# Tuning a helical minibinder against an AraC effector-binding domain

The binder covers a largely hydrophobic surface of an AraC effector-binding domain-containing protein from Paenibacillus, where strands bearing aromatic side chains meet helices and loops. All structures here are modelled, so read every effect on binding as a prediction, not a measurement.

Target sequence: MTITTEIVNFHKLNVLGIPCKGLTNMSDKVGNAVKELMEYTKDIKTWNGKPWFGVFQPCPEEVENEELMYFVCIETEGAIEQGNYPKELQQITIPEQRYLVIHKGKDDSIKDVYGGLHNFLKERNVSQNSASHCYILEFAVDESWESVQVYVPIT

Starting binder: RRRRRRRRRRRRLNKEEVEEVAKEIDEDLDELEEEKKEAAKNGDEDKRIELTWEMRGLVYEMLQELMNQ

The predicted pose of the binder on its target:
Amino acid sequence: MTITTEIVNFHKLNVLGIPCKGLTNMSDKVGNAVKELMEYTKDIKTWNGKPWFGVFQPCPEEVENEELMYFVCIETEGAIEQGNYPKELQQITIPEQRYLVIHKGKDDSIKDVYGGLHNFLKERNVSQNSASHCYILEFAVDESWESVQVYVPIT
Amino acid sequence: RRRRRRRRRRRRLNKEEVEEVAKEIDEDLDELEEEKKEAAKNGDEDKRIELTWEMRGLVYEMLQELMNQ
Repeated sequence: MTITTEIVNFHKLNVLGIPCKGLTNMSDKVGNAVKELMEYTKDIKTWNGKPWFGVFQPCPEEVENEELMYFVCIETEGAIEQGNYPKELQQITIPEQRYLVIHKGKDDSIKDVYGGLHNFLKERNVSQNSASHCYILEFAVDESWESVQVYVPIT
Repeated sequence: RRRRRRRRRRRRLNKEEVEEVAKEIDEDLDELEEEKKEAAKNGDEDKRIELTWEMRGLVYEMLQELMNQ
């Protein structure tokens, strides 16, 4: 296994995303979210850097009935006031915090990234931070999304 | 028994193929959710957590496919 990890203190993020809640017909939800976000980003001038889509999942829930929440997102330069973006989007500010970063290369499987998480945490002697403001971040390395950096918040 | 669908990495999928793969992932998510409920019912916490992460991985794969059309 050649998946690599590192520990970083990562800066505050301002994120604008479209929530996809629950597992029923998730492909329709994610597909619609991608379309809406792409349409919205055509007109955003304040974003001016290279567009990138942050994909955020809430930290794992301990409750059996908790629905999965997934966001299809962009990073914004600052927090945007509610009246300045479409109602379908949510603005989230994620605090500066520590992460275990897992580097999934092109030839690695995301299954091995998430399936190996317990061992990656143990090897670094850290624990996942499951507080409500903690999100798992999935940053695509490029447009193909074949490589990704997965940020898992740690304590 | 649930089967893991094999990934095609060598060619770009067209729009219809991407949509079909995404729907197959929906079916896998439904199956994993049922396995997760059963693990929770049986008190198998390690399995419940493993399945939760597997489901997150499938959502990532779905996004990857939908972004590459």

Binder helix 2 supplies most of the interface, reaching target V30, Y70, Y114 and W145, while helix 1 meets the target from L23 to D28. Below, residues belong to the binder unless identified as the target's.

## 1. W53F and R56H

W53F with R56H leaves predicted binding about the same. Both smaller helix 2 side chains keep target Y114 but lose target I136. F53 also loses target Q128, and H56 trades target L68 for target F56. The starting design remains the running best.

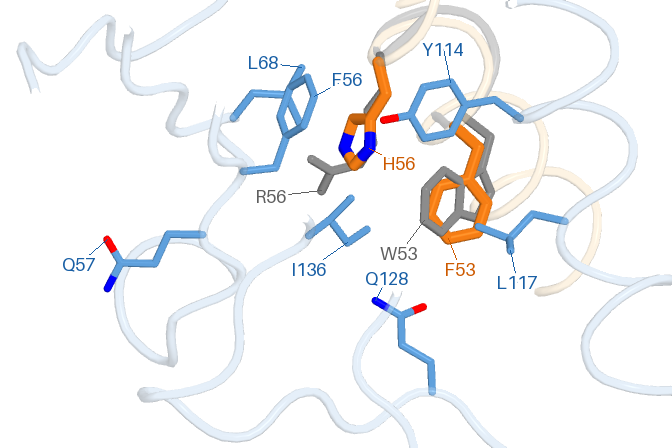
W53F and R56H, with old side chains gray, new ones orange and target residues, including F56 and Y114, blue. Each close-up shows one of several predicted models, with close polar atoms joined by dashes; the text goes by what most predictions agree on, which may be fewer bonds.

## 2. R56Y and M67Q

The R56Y, M67Q variant outperforms the start in silico and becomes the running best. Y56 keeps arginine's packing partners, adds target F56 and hydrogen-bonds to the backbone of target Q57, plausibly suiting an aromatic patch with a polar edge. Q67 trades target V34 and M38 for target W52 and a hydrogen bond to target W145. Either mutation could be responsible.

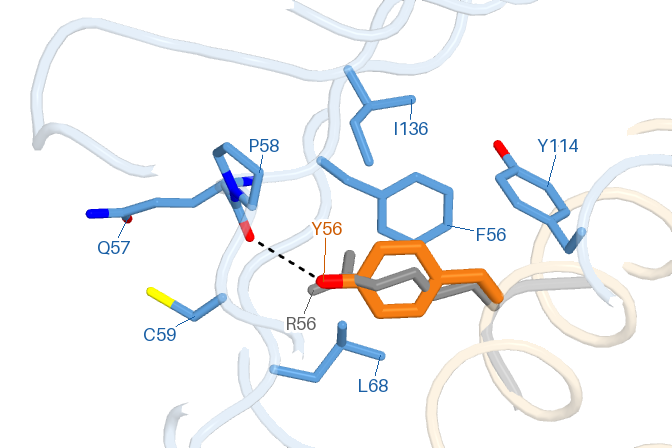
R56Y with target F56, Q57, L68 and Y114.

## 3. M55I and Q64F

With M55I and Q64F, predicted binding is stronger, and both carry forward. I55 rests against target L23, as methionine does. F64 gives up a hydrogen bond to the backbone of target W145 but still packs there. Aromatic contact may repay that loss, though the mutations are not separated.

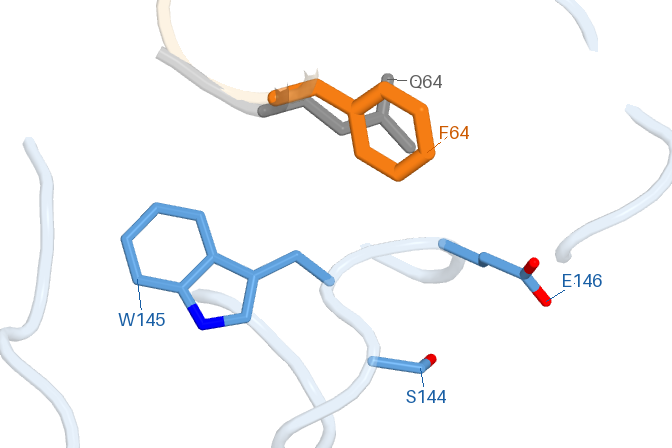
Q64F with target S144, W145 and E146.

## 4. K23V and D26E

K23V plus D26E is far inferior by the score and is dropped. On helix 1, V23 loses lysine's salt bridge to target D28 and hydrogen bond to target S27. E26 still hydrogen-bonds to this stretch, but its extra length may displace the binder, since L29 and V59 both lose target M26.

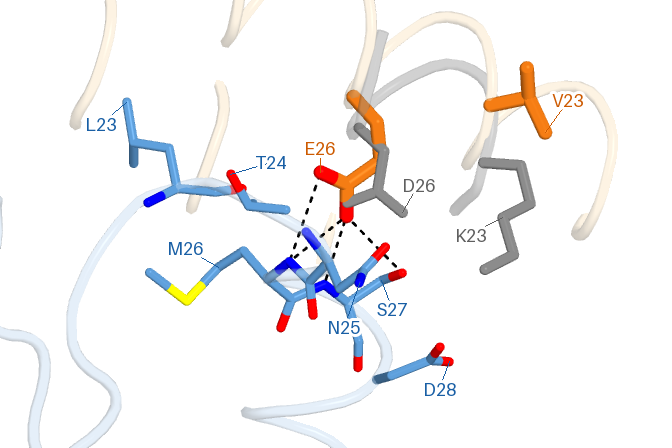
K23V and D26E with target N25, M26, S27 and D28.

## 5. R4N and K23R

R4N with K23R ties the running best in silico and is not kept. Loop position 4 has no lasting target contact either way. R23 loses lysine's links to target S27 and D28 at no evident cost, which casts suspicion on D26E in variant 4.

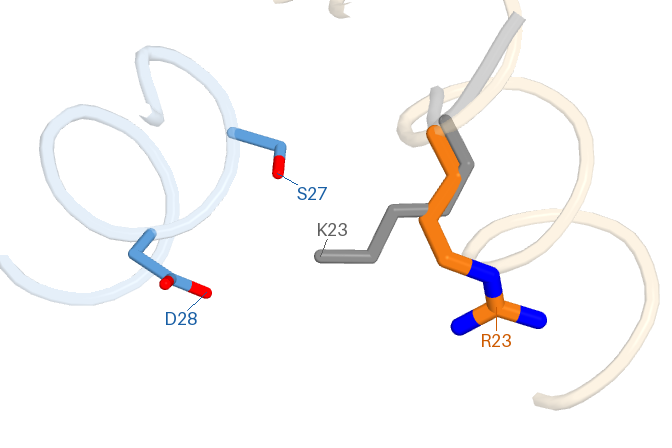
K23R with target S27 and D28.

## 6. L29R and N68T

Predicted binding is weaker with L29R and N68T, so neither stays. Position 29 loses its packing against target M26, and the binder adopts a different pose, with loop position 68 grazing target N25 instead of target S144. Replacing a hydrophobic contact with a charge may unseat helix 1.

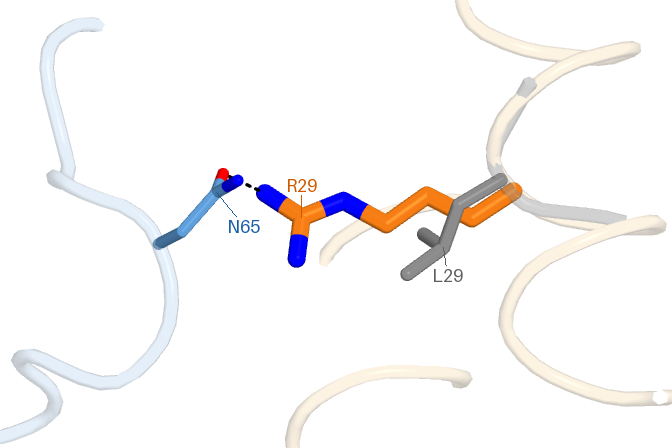
L29R with target N65, the old binder overlaid on the new pose.

## 7. R6K and A22V

R6K and A22V make no real difference by the score, and the running best stands. Loop position 6 remains without a stable partner. V22 turns alanine's glancing contact with target S27 into packing, apparently too little to matter.

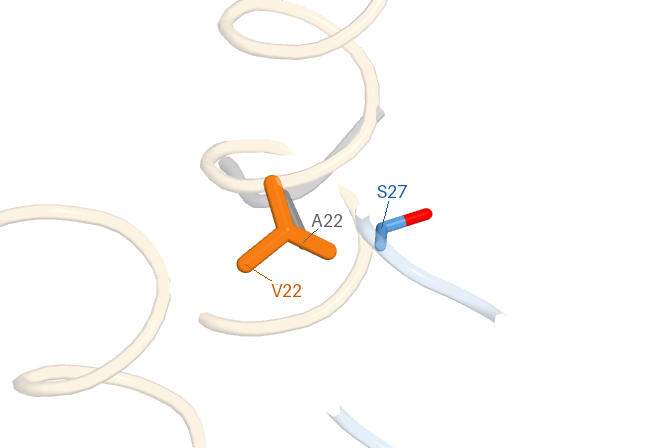
A22V with target S27.

## 8. D26E and L63M

The D26E, L63M variant underperforms in silico and is discarded. E26 retains a hydrogen bond to target S27 but loses aspartate's bonds to the backbone of target M26 and S27. M63 keeps target Y70 and V72 while losing target V30 and W145. Either loss could hurt.

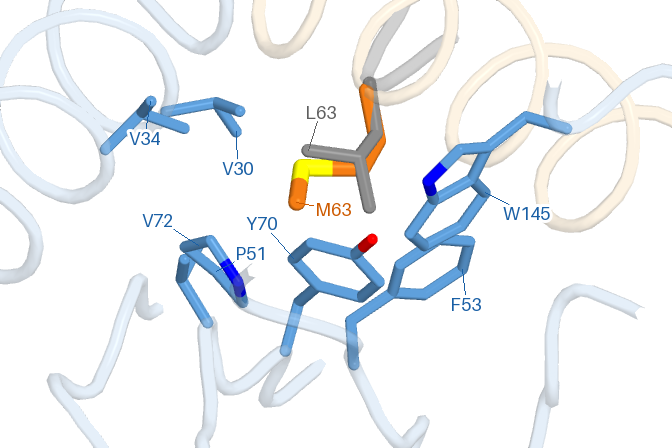
L63M with target V30, Y70, V72 and W145.

## 9. G57A and L63T

G57A with L63T leaves predicted binding essentially level, so neither is adopted. Alanine's methyl group packs against target I110 and K111. The smaller, polar T63 keeps target W145 and gains target W52, but loses target V30, Y70 and V72. A gain and a loss may be cancelling.

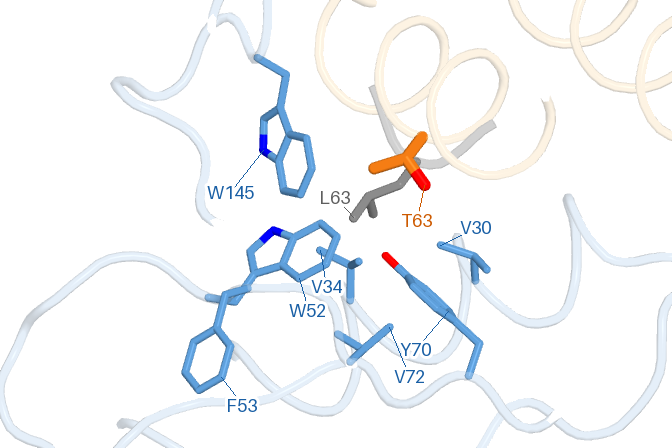
L63T with target V30, W52, Y70 and W145.

## 10. M62E and L63V

With M62E and L63V, predicted binding is far weaker, and the pair is rejected. M62 lies against target M26, S27 and V30, whereas E62 only brushes target S27. The pose shifts, V63 meets target M26 and V30, and D26 loses its bonds to the target backbone. A carboxylate probably fits poorly on this mostly nonpolar patch.

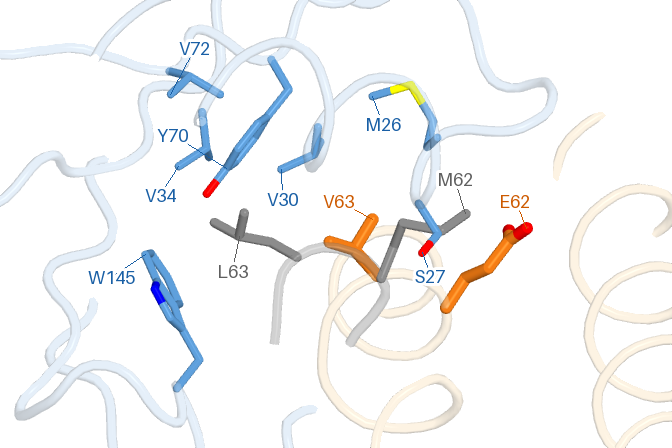
M62E and L63V with target M26, S27, V30 and Y70.

## 11. E33D and M62F

E33D plus M62F underperforms by a wide margin in silico and is dropped. D33 preserves the contact with target L23. F62 trades target M26 for target G31, while D26 and L66 lose packing against target S27. The rigid ring may be too bulky here, though E33D could contribute.

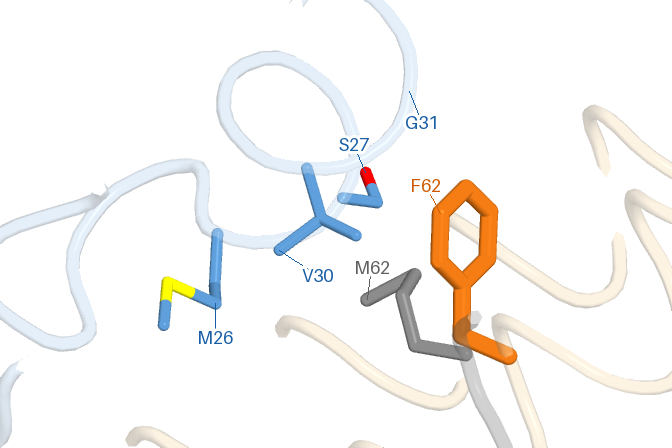
M62F with target M26, S27, V30 and G31.

## 12. K36W and M62T

The K36W, M62T variant is inferior by the score, leaving the running best in place. W36 adds helix 1 packing against target V63 and L68, but T62 retains only target S27. Threonine is probably too short to cover target M26 and V30.

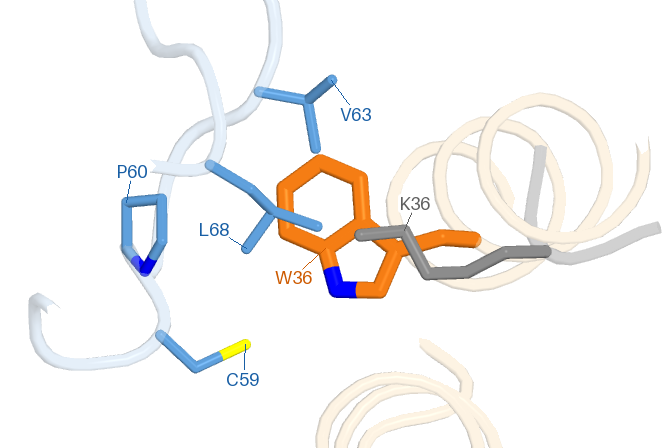
K36W with target V63 and L68.

## 13. G57A and L63V

G57A with L63V outperforms the running best in silico and replaces it. A57 again meets target I110 and K111. V63 trades target V30 and V72 for target W52, keeping target Y70 and W145. Only valine in place of threonine separates this from variant 9, so a nonpolar group reaching target Y70 appears helpful in this background. The result also points to M62E as the likelier problem in variant 10.

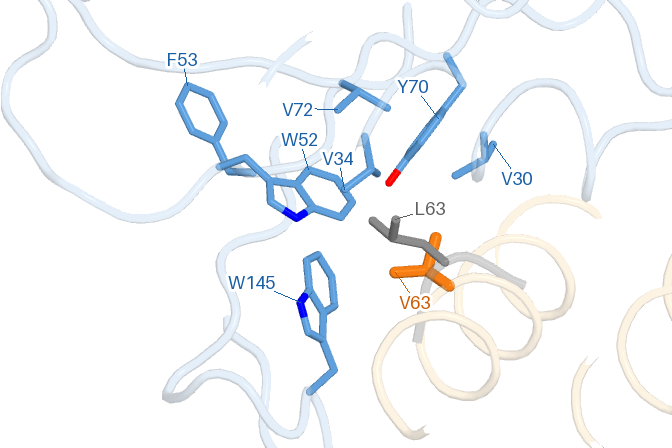
L63V with target V30, W52, Y70 and W145.

## 14. M62I and V63T

Predicted binding holds roughly steady with M62I and V63T, and neither carries forward. I62 preserves packing against target M26, S27 and V30, while T63 again loses target Y70. Isoleucine may compensate, or valine's advantage may depend on its neighbours; the contacts do not settle it.

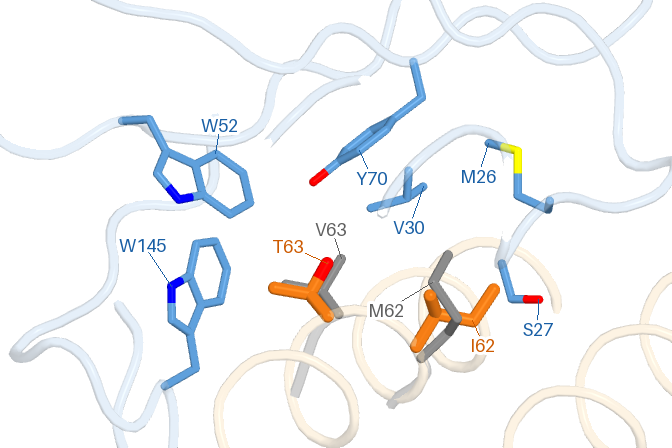
M62I and V63T with target M26, V30, W52 and Y70.

## 15. R9H and K37R

R9H with K37R matches the running best by the score and is not retained. Neither loop position 9 nor helix 1 position 37 engages the target consistently, before or after.

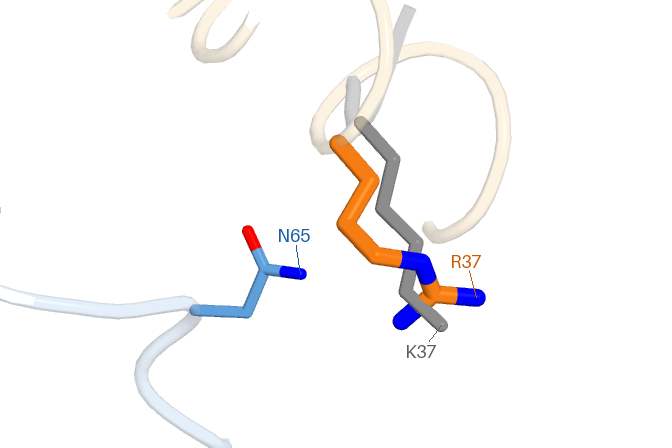
K37R with target N65.

## 16. Q67M and N68R

Q67M plus N68R performs about equally in silico, so the running best stays. M67 packs against target W52 and W145, as glutamine does. R68 loses asparagine's packing and backbone hydrogen bond at target S144, suggesting that this contact is dispensable.

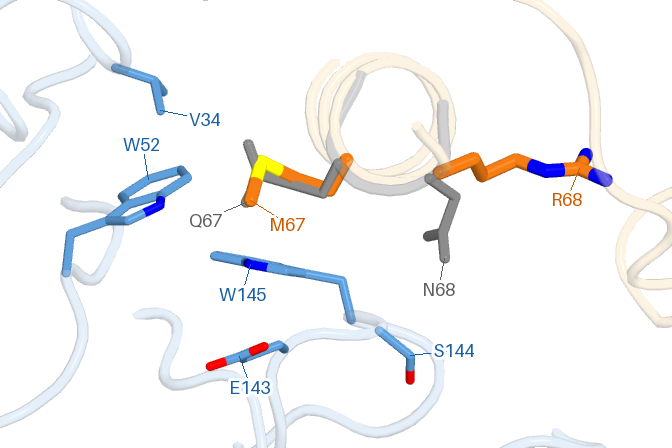
Q67M and N68R with target W52, S144 and W145.

## What this target wants

The overall best is variant 13, carrying M55I, R56Y, G57A, L63V, Q64F and M67Q. Its predicted binding is far stronger than the start's, and its interface is modelled with confidence.

Final binder: RRRRRRRRRRRRLNKEEVEEVAKEIDEDLDELEEEKKEAAKNGDEDKRIELTWEIYALVYEMVFELQNQ

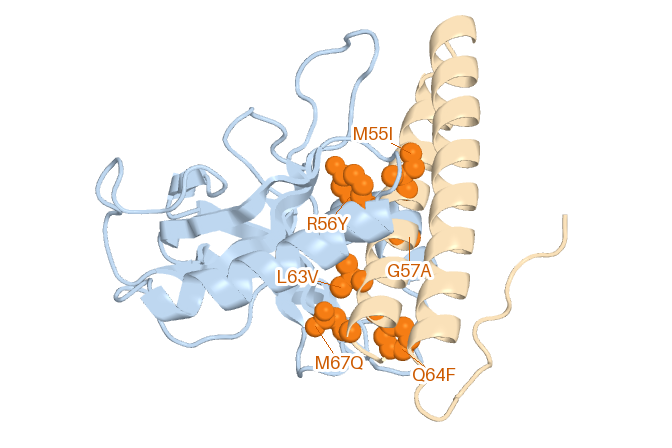
The final complex, with the target pale blue, the binder pale orange and side chains changed from the start as orange spheres.

The predictions favor a hydrophobic face on helix 2, with aromatics in its larger spaces: Y56 against target F56 and Y114, and Y60 and F64 against target W145. Smaller nonpolar residues fill in, with I55 at target L23, A57 at target I110 and V63 at target Y70. Mutations arrive in pairs, so individual credit is mostly uncertain.

Position 62 appears to need an aliphatic side chain, methionine or isoleucine, spanning target M26 and V30. On helix 1, the models favor a short aspartate at 26 for bonding to the target backbone, and leucine at 29 for packing.

The predictions argue against glutamate at 26, arginine at 29, and glutamate, phenylalanine or threonine at 62, with methionine at 63 also suspect. Changes in the N-terminal loop show no computed benefit.